Antibody Fv design against a DUF4326 domain-containing protein

The target is a DUF4326 domain-containing protein from a Chthoniobacterales bacterium.

Target sequence (residues cited without a prefix): MAKPKRIKRSRARGWKLPENAIYVGRPSVWGNPYVAGSQLMNGETLSAEKAVELYEQHLRDNFSERDIGHCLRGKDLACWCELDEPCHADVLLRIANSPPR

Starting Fv (heavy chain H:, light chain L:, each numbered sequentially): VH: DVQLQESGPSLVKPSQTLSLTCSVTGDSKTYHSWSWIRKFPGNRLEYMGYVLSSDFTDYNPSLKSRISITRDTSKNQYYLDLNSVTTEDTATYYCANVLRGYWGQGTLVTVSA VL: DIVLTQSPATLSVTPGNSVSLSCRASQSIRNFLHWYQQKSHESPRLLIKFGKLLESGIPSRFSGSGSGTDFTLSINSVETEDFGMYFCQQVTMILSTFGGGTKLEIK

Co-folded model of the target and the binder:
């Protein structure tokens, strides 16, 4: 069985989300509420790397690893991020496909 | 544990702004999302909107022209402003983190002349 | 734009009997559905996450089933404390929607 992976969503005509894929960008419940380039409450400008770090904290605050695995294990995860960029979908892939604790 | 408490007026006149405060106490984590939900007479629930730790907001499209949700991190408080109310805005208002299942006790607001 | 239709609107039951409550989604939401209970003058109480995952502290007489568009909350051997309103919620998005509710009342 192929390992679950990130997919970049496309605006191309005729493109469809594969059946074994879940869209995890905003406004889905899995979307990253932290947007690179935005300003945190302390005035700092948010880097892409920091946005993903904050996403992991957000995810663990709002879902158990069992919840994440139940919903996302074995699924490819689609978002708008370029595949070579830091992306919250990488956090989801790691947690959803980790062995149960 | 996290506790949420709504406060504000129980009676508001039509055309005025309904303003409510949610006070959050307990062991709260910095990166939460906080929501306002209301329950109408007849038990219909409506998700009004939310604000995140990053100050990102999103609102129910039916309310988008009238609603504002804000926060004050120094007071650990969240605010709802609903402009231009009518009697159809009479409801019990809840602040919540619905993903975690934390709900306030709710506050009934009546809009009446 | 996801509409949740709950049925029946009211369900009368004698304590000790079992019931099933229905929630139908206007389009597939996979397993992204929560069930809540709300008794008079109380806050909503989360019962079931993601179609079937029972929340901690919720009695095992509650169970959830279904996926896609058709979901069921089952209560085996209803107790007097179970009377009240039951809502489903779709959780595909943070800004989510609720069903119209089912009132569970004593027969």
């Amino acid at each position: 069985m192929a390992k679950p992976k990130r997919i970049k969503r496309s605006r191309a005509r005729g493109w469809k989300l594969p059946e074994n894929a879940i869209y995890v960008g905003r406004p889905s419940v899995w979307g990253n509420p932290y947007v690179a380039g935005s300003q945190l409450m302390n005035g700092e400008t948010l880097s892409a790397e920091k946005a993903v770090e904050l996403y992991e904290q957000h995810l663990r605050d709002n879902f158990s690893e069992r919840d994440i695995g139940h919903c996302l294990r074995g699924k490819d995860l689609a978002c708008w991020c370029e595949l070579d960029e830091p992306c919250h979908a990488d956090v989801l892939l790691r947690i959803a496909n980790s062995p149960p604790r | 544990d996290v506790q949420l408490q709504e406060s504000g007026p129980s009676l508001v006149k039509p055309s005025q702004t309904l303003s409510l405060t949610c006070s959050v106490t307990g062991d709260s984590k910095t990166y939460h999302s906080w929501s306002w939900i209301r329950k109408f007479p007849g038990n219909r629930l409506e998700y009004m909107g939310y604000v995140l730790s990053s100050d990102f907001t999103d609102y129910n499209p039916s309310l988008k022209s009238r609603i504002s949700i804000t926060r004050d991190t120094s007071k650990n408080q969240y605010y709802l402003d609903l402009n231009s109310v009518t009697t159809e805005d009479t409801a019990t208002y809840y602040c919540a983190n619905v993903l975690r299942g934390y709900w306030g006790q709710g506050t009934l607001v009546t809009v009446s002349a | 734009d996801i509409v949740l239709t709950q049925s029946p609107a009211t369900l009368s039951v004698t304590p000790g009997n079992s019931v099933s409550l229905s929630c139908r989604a206007s389009q597939s939401i996979r397993n992204f559905l929560h069930w809540y209970q709300q008794k008079s003058h109380e806050s909503p109480r989360l019962l079931i996450k993601f179609g079937k995952l029972l929340e901690s502290g919720i009695p095992s007489r509650f169970s959830g089933s279904g996926s896609g568009t058709d979901f069921t909350l089952s209560i085996n051997s209803v107790e007097t404390e179970d009377f009240g309103m039951y809502f489903c919620q779709q959780v595909t998005m943070i800004l989510s929607t609720f069903g119209g509710g089912t009132k569970l009342e004593i027969k």

Every structure and every effect of a swap described here is computed rather than measured.

Step 1. H:Y31G leaves predicted affinity about the same. In CDR-H1, H:Tyr31 rests against Tyr34, Leu54 and Gln57, whereas glycine only grazes Asp61 and Asn62. H:Leu99 also loses Val29. A new hydrogen bond from the H:Ser33 backbone to Asn62 may offset the lost packing. The starting design remains the parent.

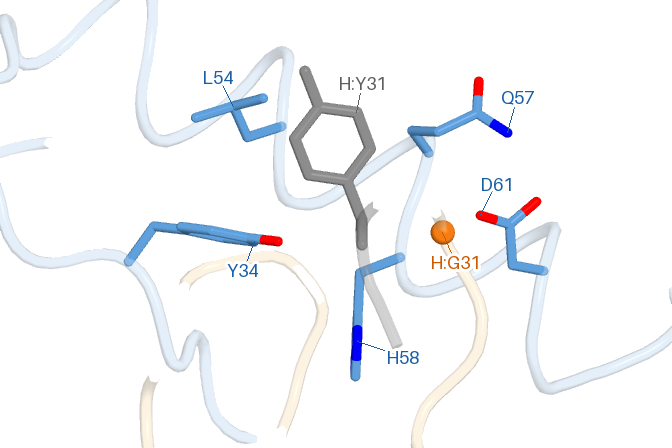
H:Y31G near Tyr34, Leu54, Gln57 and Asp61, with the old side chain gray, the new one orange and target residues blue. These views use one predicted model apiece and draw its polar contacts as dashes; the text counts only contacts that most of the models share.

Step 2. With L:F50R, computed binding goes down sharply. L:Phe50, in CDR-L2, sits among Phe63, Asp67, His70 and Cys71, and its backbone hydrogen-bonds to His70. The arginine variant cannot be placed reliably, so its contacts are unknown. A flexible, charged side chain probably suits this partly nonpolar patch poorly, even with Asp67 nearby. The swap is dropped.

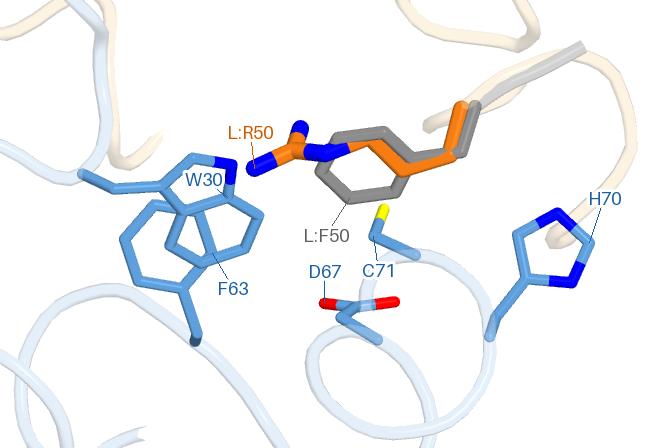
L:F50R with target residues Trp30, Phe63, Asp67, His70 and Cys71.

Step 3. H:H32E + L:M93L is predicted to be harmless. In CDR-H1, histidine packing against Asp61 gives way to a like charge beside it, while leucine in CDR-L3 keeps methionine's contact with Pro27. H:Tyr31 loses Leu54 and Gln57, and H:Ser54 loses Tyr34. A new main-chain hydrogen bond between L:Ile94 and Pro27 may compensate. The parent is unchanged.

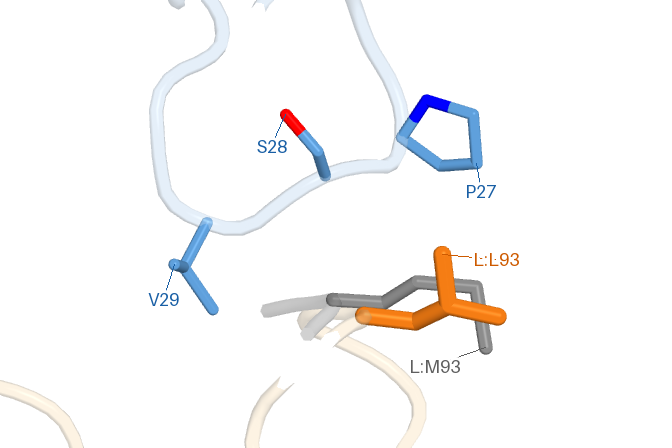
L:M93L beside target residues Pro27, Ser28 and Val29.

Step 4. Computed binding holds level with H:K29I + H:L52V. H:Lys29 in CDR-H1 only brushes Asp61, and isoleucine finds no stable contact. In CDR-H2, valine meets Pro33 as leucine does. Elsewhere, contacts with Ile22, Pro27 and Asp67 appear while others with Trp30, Tyr34 and Gln57 disappear, apparently an even trade. Neither swap is kept.

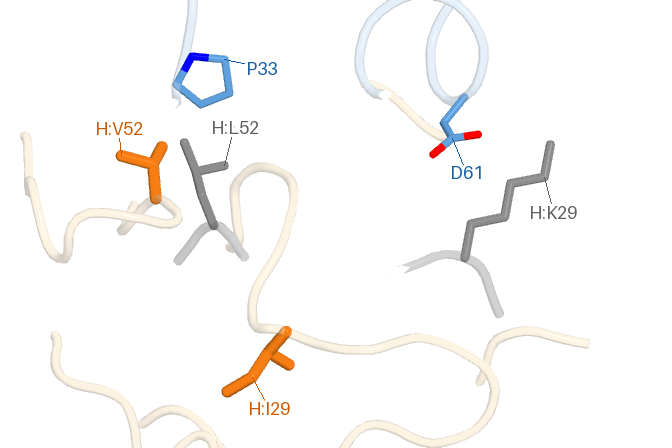
H:K29I + H:L52V with target residues Pro33 and Asp61.

Step 5. The H:K29N + L:F50H variant is predicted to bind more weakly. H:Asn29 stays at the fringe of Asp61, like the lysine. L:His50 keeps Asp67, His70, Cys71 and the backbone hydrogen bond, but its smaller, more polar ring misses Phe63. That loss is a plausible cause, though the swaps are not tested separately. Both are discarded.

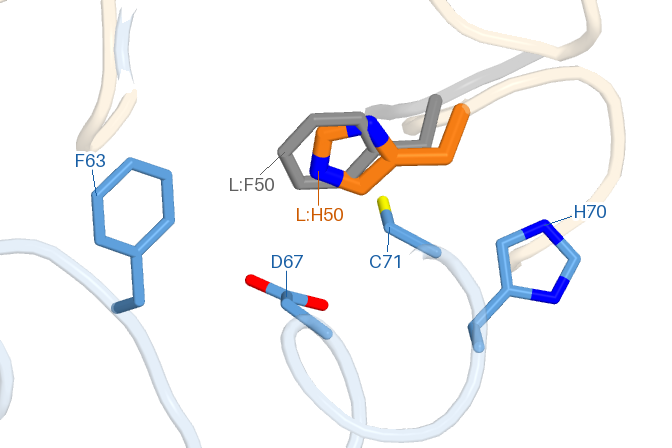
L:F50H among target residues Phe63, Asp67, His70 and Cys71.

Step 6. L:V91L + L:I94V makes little difference to predicted affinity. Both CDR-L3 swaps are conservative: L:Leu91 still only skims Val29, and L:Val94 still lies against it. The main-chain hydrogen bond from L:Thr92 to Val29 disappears, while L:Val94 bonds to the Pro27 backbone and L:Asn31 to the His70 backbone. The parent stays.

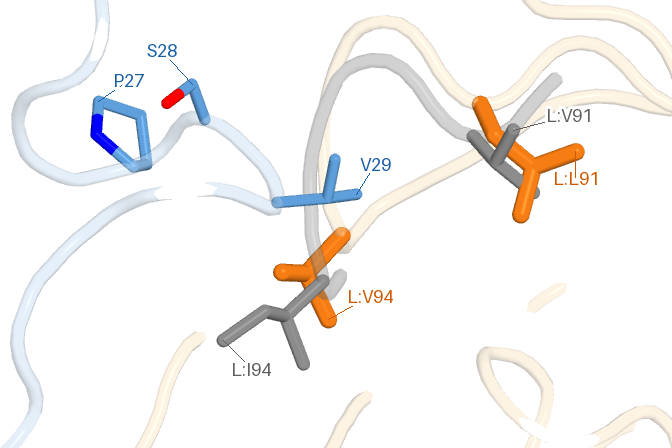
L:V91L + L:I94V beside target residues Pro27, Ser28 and Val29.

Step 7. Predicted affinity is lower with L:F50L. Like histidine, leucine retains Asp67, His70 and Cys71 but loses Phe63. Since leucine is nonpolar, hydrophobicity alone seems insufficient, and the site probably needs the reach and flat face of phenylalanine. L:Phe50 is retained.

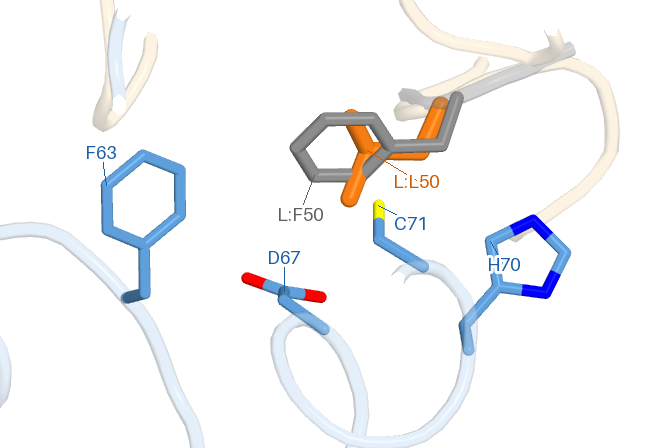
L:F50L among target residues Phe63, Asp67, His70 and Cys71.

Step 8. H:N97D + L:K52H is predicted to be neutral. H:Asp97 in CDR-H3 is as marginal to Asn62 as the asparagine, and L:His52 in CDR-L2 takes over lysine's contact with His70. The backbones of H:Thr30 and H:Tyr31 gain hydrogen bonds to Asp61 and Asn62, respectively. Against that, H:His32 packing and an H:Arg100 hydrogen bond are lost at Asp61, and H:Leu99 leaves Val29. The pair is not adopted.

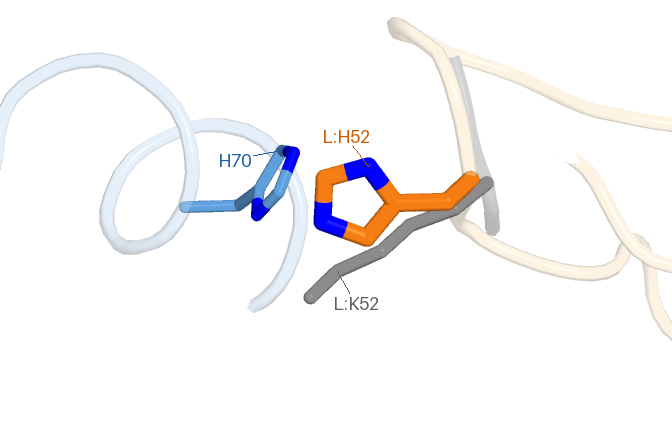
L:K52H next to target residue His70.

Step 9. L:K49Y is predicted to be harmful. The framework residue L:Lys49 forms a salt bridge with Asp67, and tyrosine can touch that aspartate but cannot pair with its charge. Other contacts shift both ways, including H:Tyr31 losing Leu54 and Gln57 and L:Ile94 gaining a backbone bond to Pro27. The missing salt bridge is the simplest explanation, and the lysine stays.

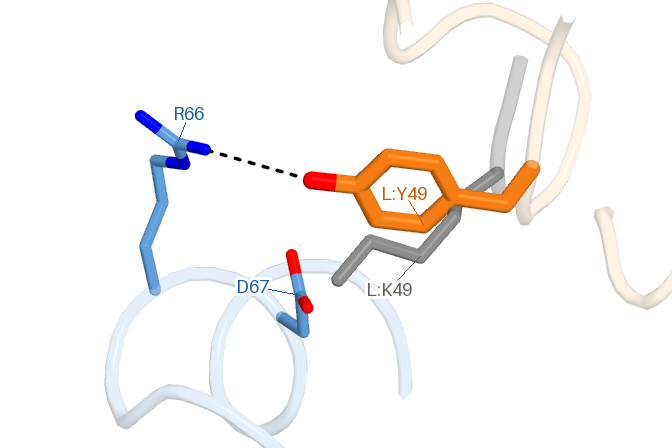
L:K49Y near target residues Arg66 and Asp67.

Step 10. Computed binding goes up with H:D55E + H:L99F. Neither acid at H:55, in CDR-H2, has a persistent target contact here. In CDR-H3, H:Phe99 meets Val29, Asn62 and Phe63, just as leucine does. The partners alone do not explain the gain, though a larger ring may fill the space between them better. Both swaps enter the new parent.

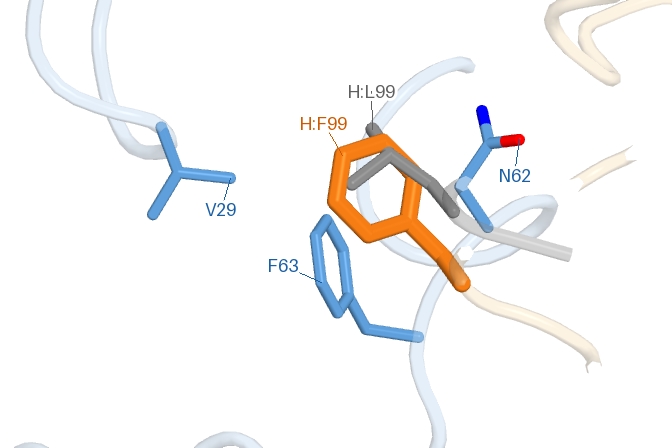
H:L99F among target residues Val29, Asn62 and Phe63.

Step 11. H:H32R + L:M93L is predicted to bind about as tightly as the parent. Arginine reproduces histidine's packing against Asp61 and its hydrogen bond to that residue's backbone, and leucine again covers Pro27. H:Thr30 and H:Arg100 gain hydrogen bonds, perhaps offset by L:Lys49 approaching the similarly charged Arg66. Neither swap is carried forward.

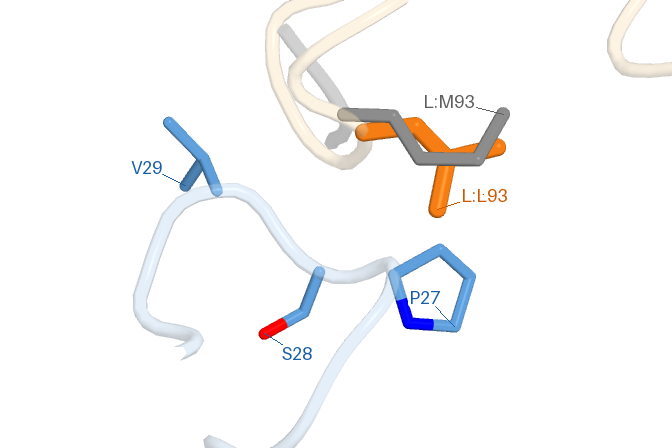
L:M93L with target residues Pro27, Ser28 and Val29.

Step 12. H:F99L lowers predicted affinity. Leucine still reaches Val29, Asn62 and Phe63, and H:Arg100 gains contact with Asp61, but the salt bridge between L:Glu55 and Arg66 is lost. Because H:Glu55 remains, this reversal isolates the phenylalanine and supports its role in step 10. Its ring may fit better locally and help seat the light chain. The parent keeps H:Phe99.

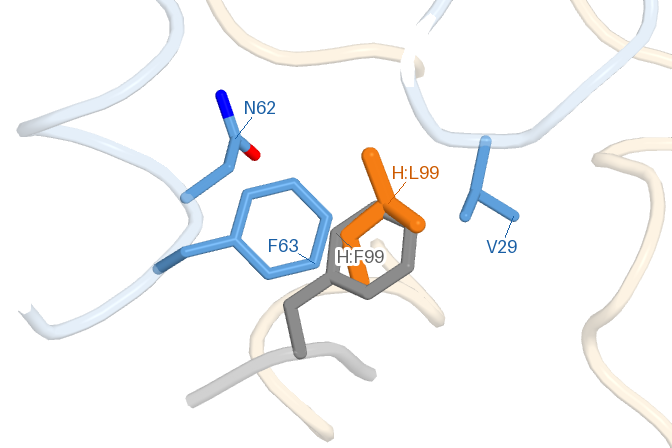
H:F99L among target residues Val29, Asn62 and Phe63.

Step 13. The L:L53Q variant is predicted to bind far more weakly. In the parent, L:Leu53 of CDR-L2 lies against Arg66 and His70. Glutamine keeps His70 and hydrogen-bonds to Arg66, but that arginine loses its bond to the L:Leu54 backbone and its salt bridge with L:Glu55. The hydrogen bond from H:Ser53 to Tyr34 also goes. Leucine's nonpolar surface probably holds Arg66 in place for its polar partners. The swap is rejected.

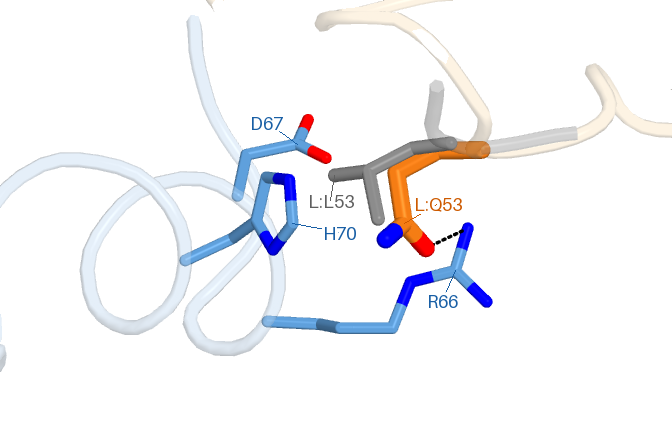
L:L53Q beside target residues Arg66, Asp67 and His70.

Step 14. With H:Y31G + L:V91H, computed binding goes down. H:Tyr31 now lies along Leu54, Gln57, His58 and Asp61, hydrogen-bonding to Gln57 and, through its backbone, to Asp61 and Asn62. Glycine preserves only the backbone bond to Asp61. L:His91, like valine, hardly reaches Val29. The tyrosine may matter more than in step 1 because it is more engaged, but the histidine could also carry a cost. Both swaps are dropped.

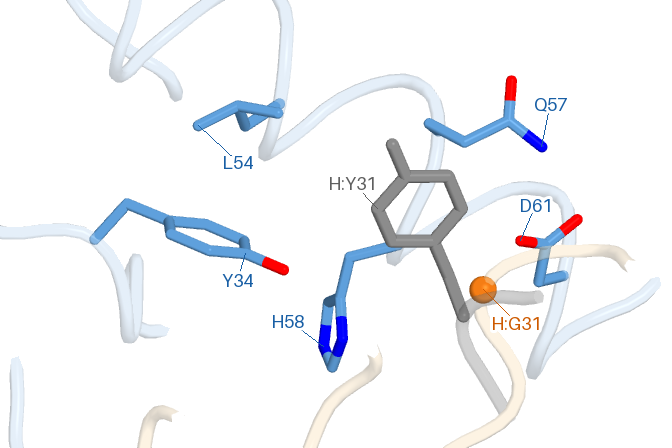
H:Y31G with target residues Tyr34, Leu54, Gln57, His58 and Asp61.

Step 15. L:F32Y is predicted to be helpful. This CDR-L1 ring stays against Cys71, and tyrosine adds a hydrogen bond to Trp30, presumably between its hydroxyl and the indole NH. That appears to outweigh the loss of H:Tyr31 contact with His58, L:Ile94 contact with Val29, and the L:Arg30 bond to the Ala21 backbone. This variant becomes the parent.

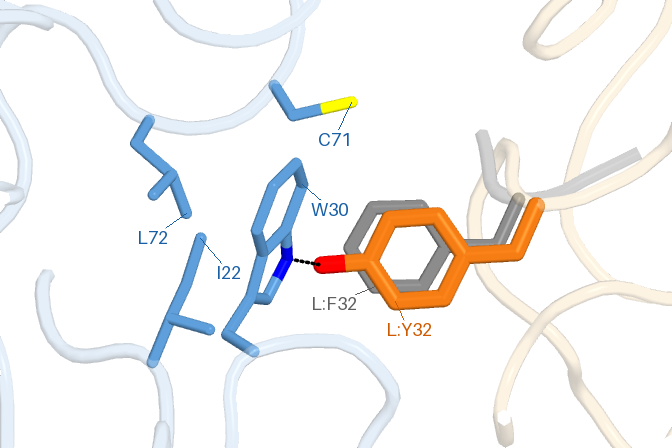
L:F32Y among target residues Ile22, Trp30, Cys71 and Leu72.

Step 16. Predicted affinity is higher with H:L52V + L:K52S. H:Val52 keeps Pro33 and Tyr34 and adds a backbone hydrogen bond to Tyr34, while L:Ser52 largely withdraws from His70. H:Phe56 gains Val35, H:Tyr31 gains Leu54 and L:Ile94 regains Val29, although H:Ser54 loses Tyr34 and H:Phe99 loses Asn62. The shorter valine may let CDR-H2 settle closer, yet it came with no gain in step 4, with another parent and partner, so neither swap can take sole credit. Both are carried forward.

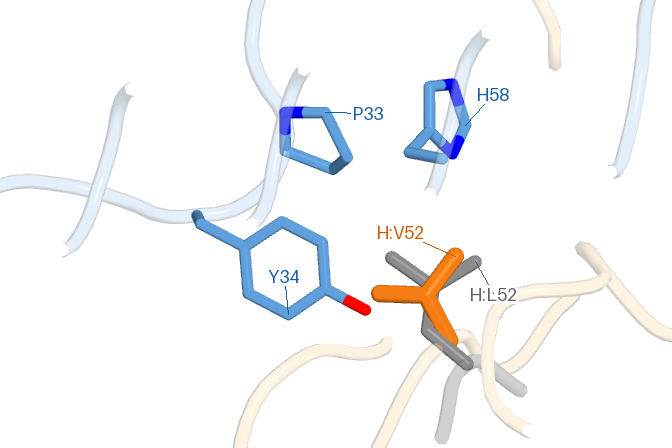
H:L52V beside target residues Pro33, Tyr34 and His58.

Step 17. H:E55D + L:N31V leaves computed binding about where it is. H:Glu55 now touches Leu40 and Met41 and hydrogen-bonds to the Met41 backbone, whereas the shorter aspartate only rests against Met41. In CDR-L1, valine gives up the L:Asn31 hydrogen bond to His70. Either these bonds contribute little, or a new contact between H:Phe56 and Pro33 compensates. The parent stands.

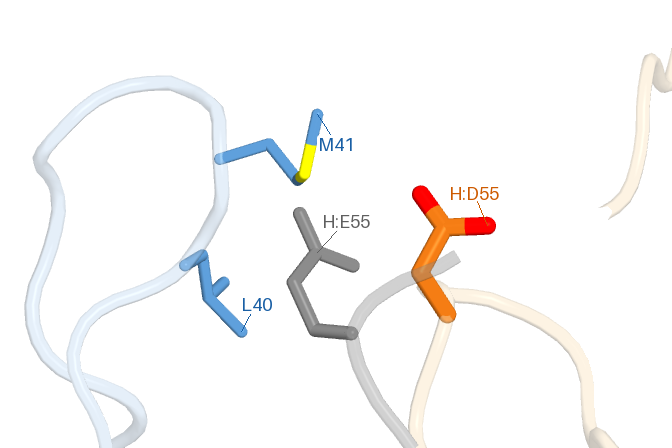
H:E55D near target residues Leu40 and Met41.

The best design comes from step 16 and carries H:L52V + H:D55E + H:L99F + L:F32Y + L:K52S. Its predicted affinity is far higher than that of the starting Fv, and its interface is modelled with confidence.

Final Fv: VH: DVQLQESGPSLVKPSQTLSLTCSVTGDSKTYHSWSWIRKFPGNRLEYMGYVVSSEFTDYNPSLKSRISITRDTSKNQYYLDLNSVTTEDTATYYCANVFRGYWGQGTLVTVSA VL: DIVLTQSPATLSVTPGNSVSLSCRASQSIRNYLHWYQQKSHESPRLLIKFGSLLESGIPSRFSGSGSGTDFTLSINSVETEDFGMYFCQQVTMILSTFGGGTKLEIK

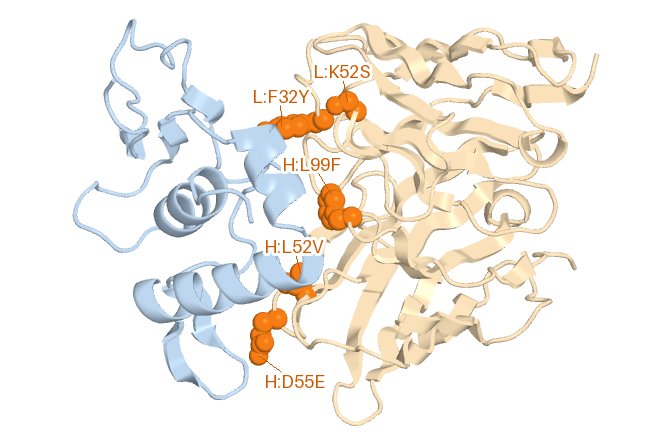
The whole final complex, with the target pale blue, the binder pale orange and side chains that differ from the start as orange spheres.

The predictions favor aromatic and nonpolar side chains against the target's stretch from Phe63 to Cys71 and the neighboring Val29 and Trp30. Phenylalanine is preferred at both L:50 and H:99, where it meets Phe63. Tyrosine at L:32 covers Cys71 while hydrogen-bonding to Trp30. Leucine at L:53 supports Arg66 and His70, and lysine at L:49 supplies a positive charge for Asp67.

With less certainty, since the evidence comes from paired swaps, the predictions favor tyrosine at H:31 against Leu54, Gln57 and Asp61, and valine at H:52 against Pro33 and Tyr34 in combination with serine at L:52. Positions H:32, H:55, L:31, L:93 and L:94 appear tolerant of the alternatives tried.

The changes to avoid, by these predictions, are arginine, leucine and probably histidine at L:50, leucine at H:99, and trading the L:49 charge for a ring. A new hydrogen bond looks worthwhile when the residue keeps its packing, as with L:Tyr32, and costly when it replaces packing and disturbs neighboring bonds, as with L:Gln53.